Biochemist: The target is a substrate-binding domain-containing protein from Enterococcus avium, possibly just one domain of it, and the binder is a 74-residue minibinder.

Target sequence: MLNIDPDKQNFLKLIETYLTENPKIDGIFCINDSIALETMLVLRQLNKSVPKDIKIIGFDDTPAAKYAFPPLSSVKQDTDKIAKVAVDNLLNLILHPNETDQLLIVPVSLISRQSTNKP

Starting binder: DRDRVYRVEVEAGPLRRYVATRRGNRIRIELNGEPSVEIDVDDDDDADEIAAKFAAALSLFSSSLPRRLILASS

Predicted structure:
Amino acid sequence: MLNIDPDKQNFLKLIETYLTENPKIDGIFCINDSIALETMLVLRQLNKSVPKDIKIIGFDDTPAAKYAFPPLSSVKQDTDKIAKVAVDNLLNLILHPNETDQLLIVPVSLISRQSTNKP
Amino acid sequence: DRDRVYRVEVEAGPLRRYVATRRGNRIRIELNGEPSVEIDVDDDDDADEIAAKFAAALSLFSSSLPRRLILASS
Repeated sequence: MLNIDPDKQNFLKLIETYLTENPKIDGIFCINDSIALETMLVLRQLNKSVPKDIKIIGFDDTPAAKYAFPPLSSVKQDTDKIAKVAVDNLLNLILHPNETDQLLIVPVSLISRQSTNKP
Repeated sequence: DRDRVYRVEVEAGPLRRYVATRRGNRIRIELNGEPSVEIDVDDDDDADEIAAKFAAALSLFSSSLPRRLILASS
């Protein structure tokens, strides 16, 4: 996992360098759609085709994902369900104080587009 | 018990792990171990009202996340 300086210019340069040094990389999962779109610009500078050479996935399924070139596959979370699950279980711990912390899993949806699939 | 801390962890796919902790009338929400957002719980809020506040807080996180990627080779 690559954690990067918030400066956009440094981020793009670090990605470019890392991909150049690691040519076998063929898949990228980005923390959000904005980062995925920025990464696709770097891939274009490196003459890498999406999805042919590298597949890329974003997160949030923002409107920008539909209009990317190619359209961006993205993960969508259900924020209302996350909130309800979290709150209901916090209230349950208050009512039953001898219970322990749990890891709760709320499934996400993958919205598949051309950035991971051939047209 | 206002000093008691209650904690839940919610995993919602890769790169989205929320930790919610409640102490007294406050819920703190962390995403991926990053700086928190806090919400205030009013004495007369029911579970649905608290969940609505929580959901609104979740919408604030995406633009503030550290830049991160997972890179893979097959």

How does it sit?

Structural biologist: All the structures and binding effects we discuss are computed, not measured. The binder's first strand pairs with the target strand carrying Leu104 and Val106, while its C-terminal stretch runs along target residues Asp26 to Ile31. Its helix lies against the target helix bearing Thr79, Ala83 and Val87. Each candidate is made from the working design, the best so far, and replaces it only if predicted to bind better.

Biochemist: Should I expect mutating binder Arg4 to Ala to boost binding?

Structural biologist: No, expect no change. This loop arginine rests against target Pro97 and hydrogen-bonds to its backbone, whereas alanine makes no lasting contact. That interaction appears dispensable.

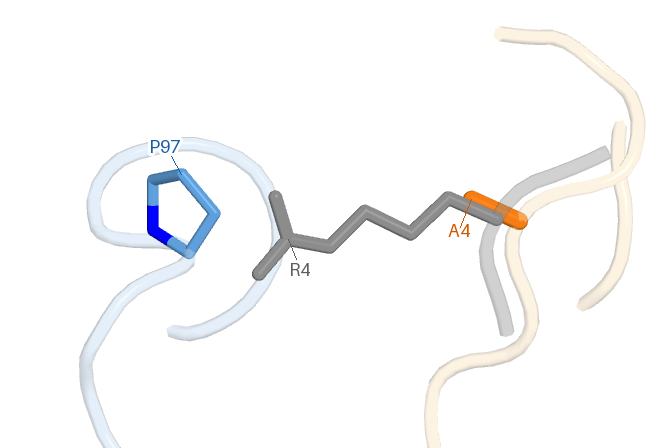
Arg4 to Ala beside target Pro97, with the old side chain gray, the new one orange and target residues blue. Here and below, any dashes link polar atoms that lie close in one sampled model; the description keeps to bonds found in a majority of the models.

Biochemist: Judge the Arg68 to Asn candidate: does predicted binding drop?

Structural biologist: No, it holds steady. Both residues touch target Ile31 from a binder loop and form a backbone-to-backbone hydrogen bond with it. That bond needs no particular side chain, which probably explains the tolerance.

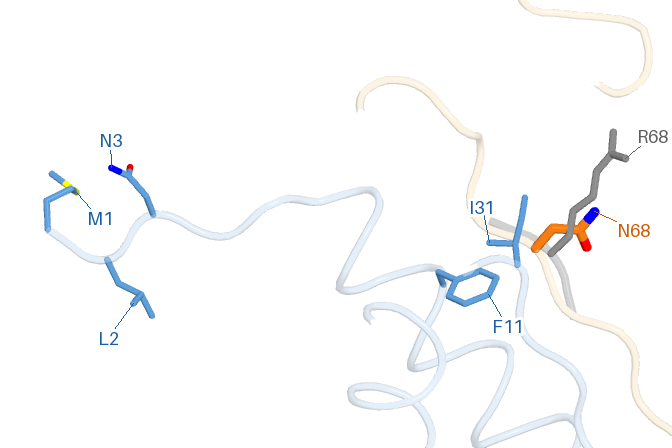
Arg68 to Asn with target Met1, Leu2, Asn3, Phe11 and Ile31.

Biochemist: Say we engineer Val8 to Tyr into the binder. Gain, loss or no real change?

Structural biologist: A large predicted loss. From the first strand, valine nestles among target Ala86, Asn89, Leu90 and Leu104. Tyrosine loses Ala86, and neighboring binder Val10 loses target Leu104. The ring seems too bulky for this spot between the target's helix and strand.

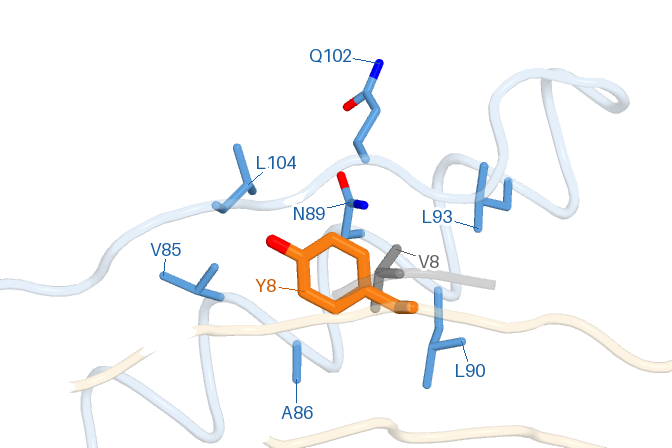
Val8 to Tyr among target Ala86, Asn89, Leu90 and Leu104.

Biochemist: Can a candidate with Arg16 to Met and Tyr18 to Lys out-bind the working design?

Structural biologist: No, it is predicted to fall far short. In the binder's second strand, Arg16 forms a salt bridge with target Asp60, hydrogen-bonds to the Ile31 backbone and leans on Phe59. Tyr18 hydrogen-bonds to target Gln77 and touches Ile82. The candidate cannot be placed reliably, so its contacts are unknown, and the blame cannot be divided.

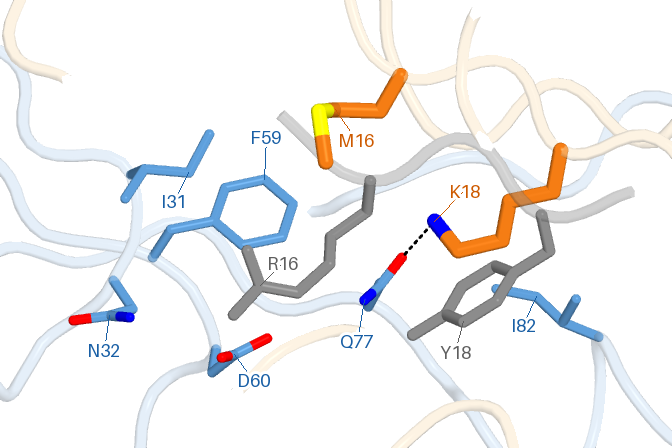
Arg16 to Met and Tyr18 to Lys with target Ile31, Phe59, Asp60, Gln77 and Ile82.

Biochemist: Which direction does binding move with Arg16 to Ser alone?

Structural biologist: Downward, in the prediction. Serine only grazes target Phe59 and Gln77, giving up the salt bridge and the hydrogen bond. Arginine's reach and positive charge both appear useful here.

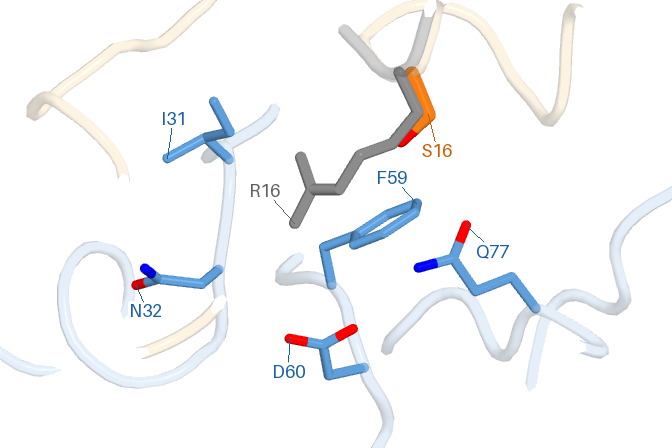
Arg16 to Ser near target Ile31, Phe59, Asp60 and Gln77.

Biochemist: Should I expect a boost from Leu15 to Ala together with Arg16 to Met?

Structural biologist: No, expect a decline. Shortening the loop leucine removes its contact with target Ile31. Methionine keeps Phe59 but cannot replace arginine's polar interactions. Binder Glu9 and Pro14 also lose target Leu103 and Phe29, respectively. This fits a need for arginine, though Ala15 may share the cost.

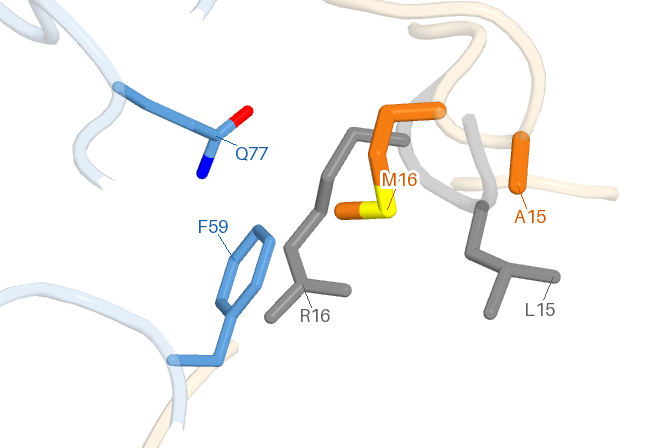
Leu15 to Ala and Arg16 to Met near target Phe59 and Gln77, with the old binder laid onto the new pose.

Biochemist: Take Val10 to Ile. Does predicted binding drop?

Structural biologist: No, it holds steady. This first-strand position keeps target Ala86, Leu104 and Val106, though it loses Ile82. Isoleucine is hydrophobic and beta-branched like valine, so it plausibly does the same job. We keep valine for the next candidate.

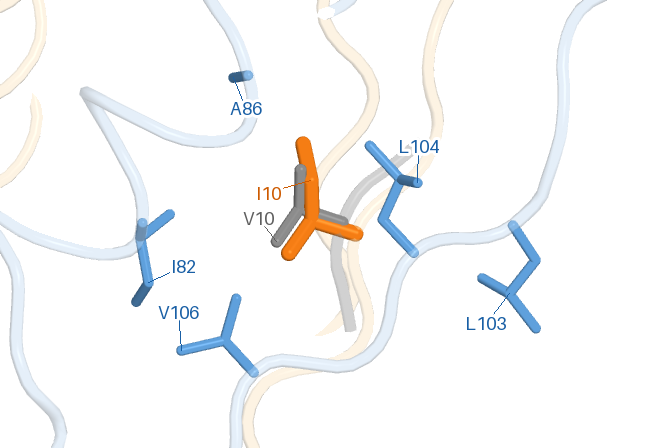
Val10 to Ile among target Ile82, Ala86, Leu104 and Val106.

Biochemist: Say we introduce Ala55 to Asn. Gain, loss or no real change?

Structural biologist: A predicted gain. Alanine, on the binder's helix, only brushes target Thr79, Asp80 and Ala83. Asparagine sits against Thr79 and hydrogen-bonds to both it and Asp80, while binder Arg16 picks up target Gln77. The amide seems long enough to use polar partners that a methyl group cannot. This becomes the working design.

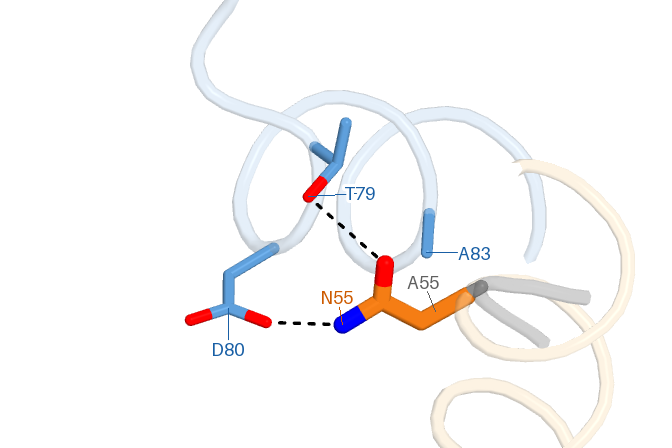
Ala55 to Asn beside target Thr79, Asp80 and Ala83.

Biochemist: Can Ile50 to Leu out-bind that new working design?

Structural biologist: No, it is predicted to tie. Either isomer lies against target Val87 from the binder's helix, suggesting that the exact branching matters little for this hydrophobic contact.

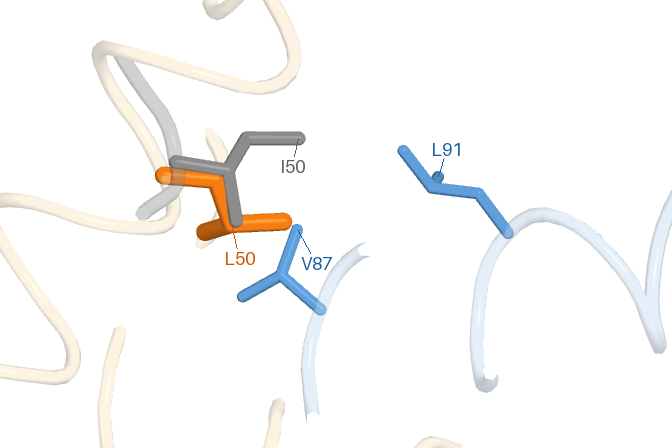
Ile50 to Leu near target Val87 and Leu91.

Biochemist: Which way does binding move with Arg4 to Met plus Pro66 to Asp?

Structural biologist: Nowhere; the prediction stays flat. Methionine lets go of target Pro97, as alanine does. Loop residue Pro66 only skims target Asp5 and Ile31, and aspartate only skims Ile31, so there seems little to lose.

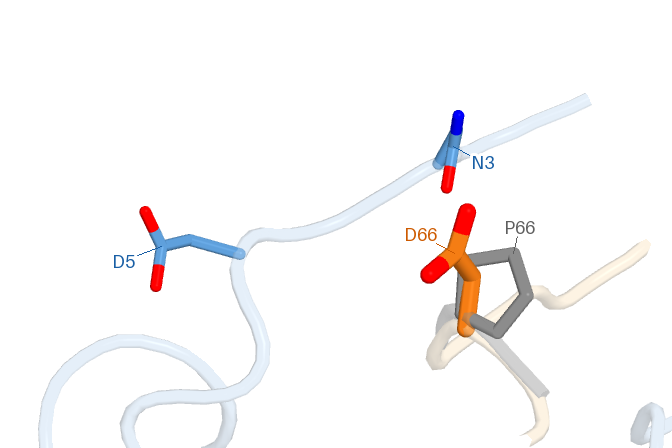
Pro66 to Asp near target Asn3 and Asp5.

Biochemist: Should I expect Arg4 to Tyr with Leu65 to Phe to boost binding?

Structural biologist: No, expect a decline. Tyrosine has no stable target contact, and phenylalanine touches target Ile31 from its loop just as leucine does. Since other replacements of Arg4 are tolerated, I suspect the bulkier residue at 65, but neither mutation is isolated and the contacts offer no clear explanation.

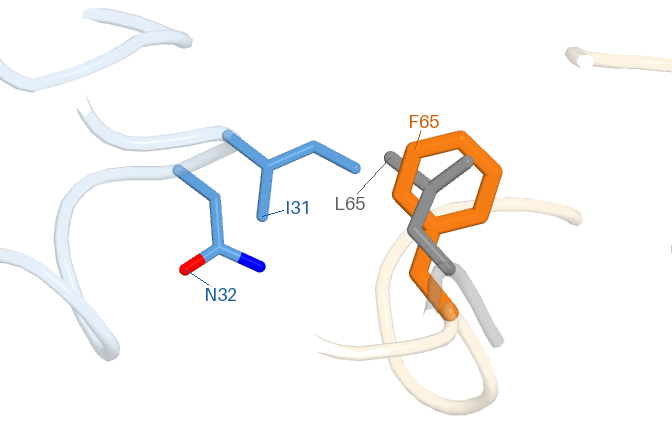
Leu65 to Phe beside target Ile31 and Asn32.

Biochemist: Judge Glu11 to Lys combined with Ala12 to Glu: does binding drop?

Structural biologist: Yes, it is predicted to drop. In the first strand, Lys11 preserves the backbone bonds to target Leu104 and Val106 and adds contact with Leu103. Ala12 touches only target Ile82, while glutamate also reaches Phe59 and Val108 and hydrogen-bonds to Gln77. However, binder Tyr18 loses target Ile82, and binder Ile70 loses Phe29. A charge among hydrophobic groups may cost more than the new contacts repay, though Lys11 could contribute.

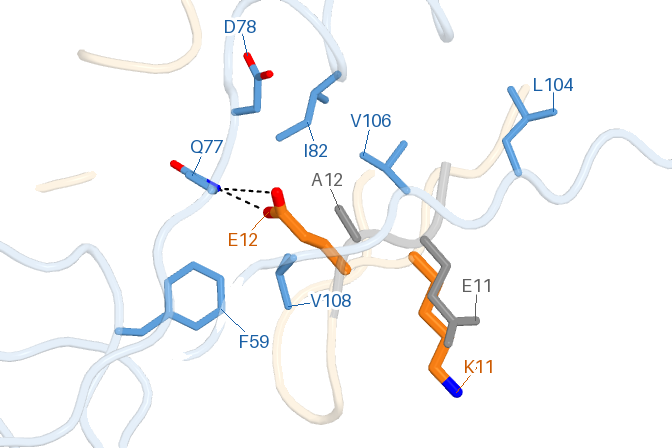
Glu11 to Lys and Ala12 to Glu with target Phe59, Gln77, Ile82, Leu104, Val106 and Val108.

Biochemist: Say we make Glu11 to Ile and Phe54 to Tyr. Gain, loss or no real change?

Structural biologist: No real change is predicted. Isoleucine keeps the strand pairing and adds target Leu103. On the binder's helix, tyrosine covers target Ala83, Ala86 and Val87 as phenylalanine does. The essentials appear to be the backbone at 11 and the ring at 54.

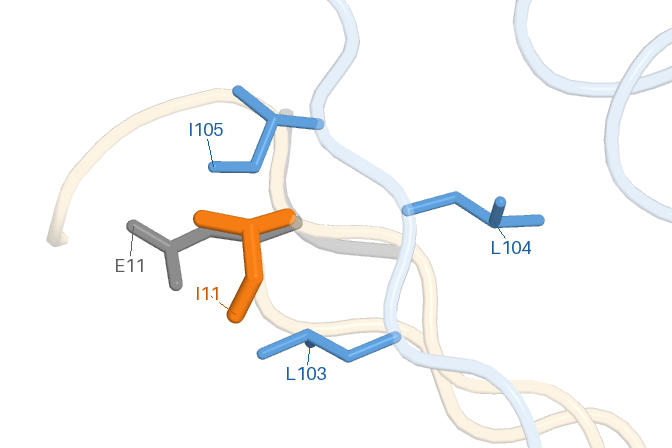
Glu11 to Ile beside target Leu103, Leu104 and Ile105.

Biochemist: Can Ala12 to Asp alone out-bind the working design?

Structural biologist: No, it is predicted to fall short. Aspartate keeps target Ile82 and hydrogen-bonds to Gln77, while binder Arg16 loses its touch on Gln77. As with glutamate, the new bond may not pay for stripping water from a carboxylate.

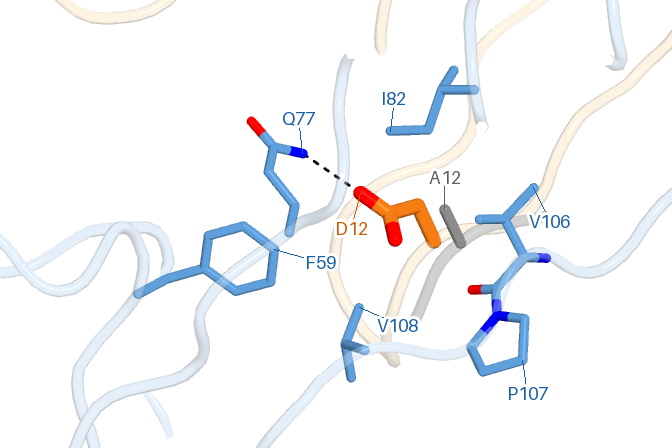
Ala12 to Asp among target Phe59, Gln77, Ile82 and Val106.

Biochemist: Which direction does binding move with Tyr18 to Phe and Leu65 to Gln?

Structural biologist: Downward, by prediction. Phenylalanine still touches target Ile82 but lacks the hydroxyl to bond with Gln77. Glutamine still meets target Ile31, now offering a polar side chain to a hydrophobic one. Either could account for the decline.

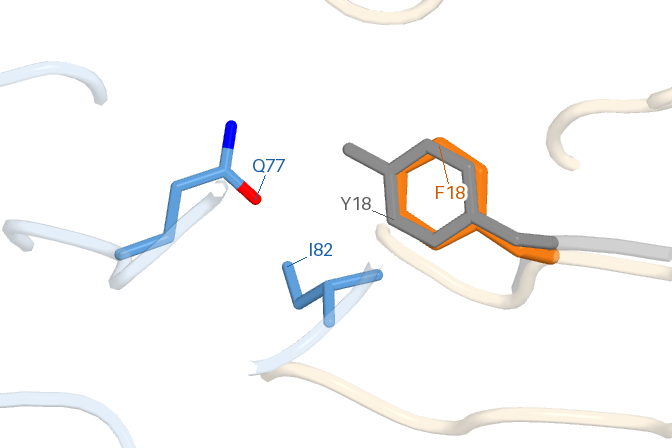
Tyr18 to Phe beside target Gln77 and Ile82.

Biochemist: Should I expect Val10 to Tyr plus Arg16 to Trp to boost binding?

Structural biologist: No, expect a steep decline. No trustworthy pose emerges, so I can only reason from the old contacts. Tyrosine may overfill valine's place among target Ala86, Leu104 and Val106, and tryptophan cannot form the salt bridge to Asp60.

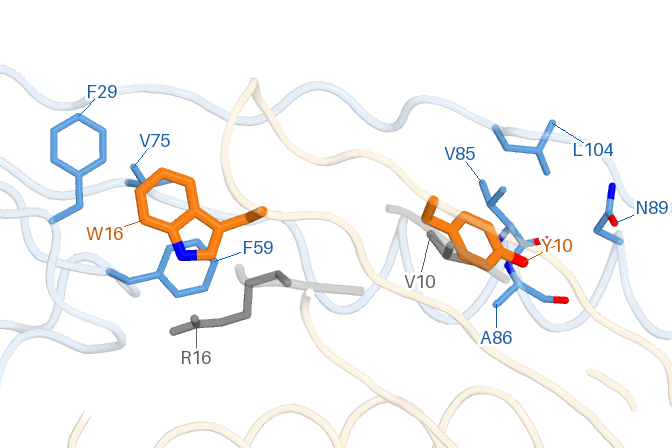
Val10 to Tyr and Arg16 to Trp with target Phe29, Phe59, Ala86 and Leu104.

Biochemist: Consider Ser59 to Gly. Does predicted binding drop?

Structural biologist: No, it holds steady. Neither residue at this binder helix position keeps in contact with the target. Glycine can destabilize helices, but no penalty shows here.

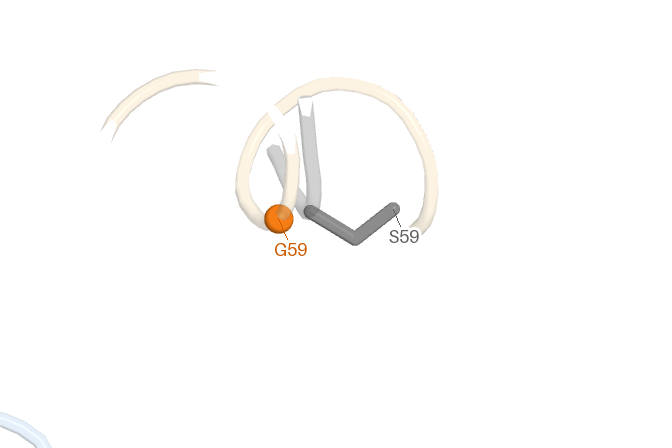
Ser59 to Gly, with no target residue close enough to be drawn.

Biochemist: Say we engineer in Val8 to Ser. Gain, loss or no real change?

Structural biologist: A predicted loss. Serine hydrogen-bonds to target Asn89 and still touches Leu90, but loses Ala86. With tyrosine also faring badly, this site seems to prefer a compact hydrophobic side chain.

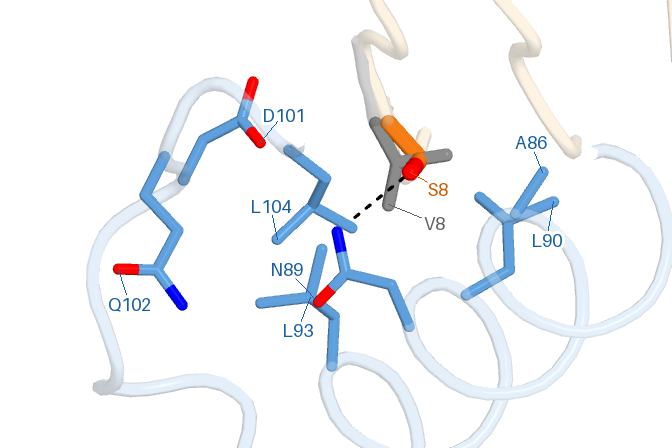
Val8 to Ser among target Ala86, Asn89, Leu90 and Leu104.

Biochemist: Can Val10 to Ile with Ala12 to Ser out-bind the working design?

Structural biologist: Yes, it is predicted to. Isoleucine retains target Ala86, Leu104 and Val106. Serine keeps Ile82, adds contact with Val106 and hydrogen-bonds to that residue's backbone, while its own backbone bonds to Gln77. A small, neutral hydroxyl seems to suit a spot where carboxylates do not. Ile10 alone ties in the earlier design, which points toward serine, but serine is never tested alone. Both mutations are kept.

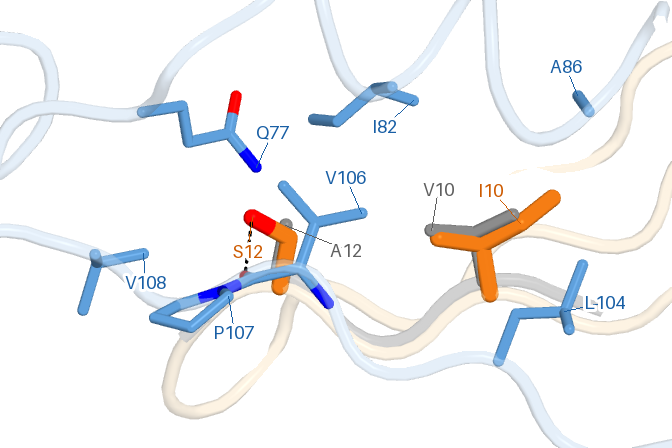
Val10 to Ile and Ala12 to Ser with target Gln77, Ile82, Ala86, Leu104 and Val106.

Biochemist: Which design comes out best overall?

Structural biologist: That last one, carrying Val10 to Ile, Ala12 to Ser and Ala55 to Asn. It is predicted to bind far better than the start, with a confidently modelled interface.

Final binder: DRDRVYRVEIESGPLRRYVATRRGNRIRIELNGEPSVEIDVDDDDDADEIAAKFNAALSLFSSSLPRRLILASS

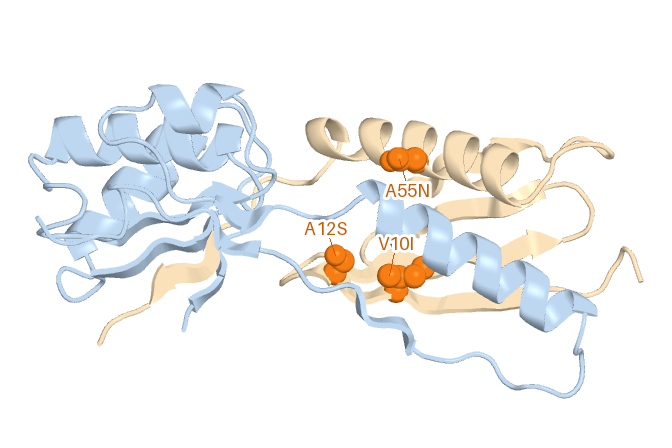
The whole final complex, with the target pale blue, the binder pale orange and the side chains that differ from the start as orange spheres.

Biochemist: So what does this target want from a binder?

Structural biologist: The predictions favor a first strand paired with target Leu104 and Val106, presenting compact hydrophobic side chains: valine at binder position 8, and valine or isoleucine at 10. They favor arginine at 16 for target Asp60, asparagine at 55 for target Thr79 and Asp80, and, alongside Ile10, serine at 12.

The binder's helix accepts isoleucine or leucine at 50 and phenylalanine or tyrosine at 54 against the target's Val87 patch. Binder Tyr18 and Leu65 are worth keeping, although their changes come only in pairs. The C-terminal strand also pairs with the target, but its contribution is largely untested. Binder positions 4, 11, 59, 66 and 68 tolerate at least some substitution.

The predictions argue against a large ring or a small polar residue at 8, acidic residues at 12, giving up Arg16 and, less certainly, a ring at 10. A new hydrogen bond appears to help only when its side chain also suits the surroundings in size and charge.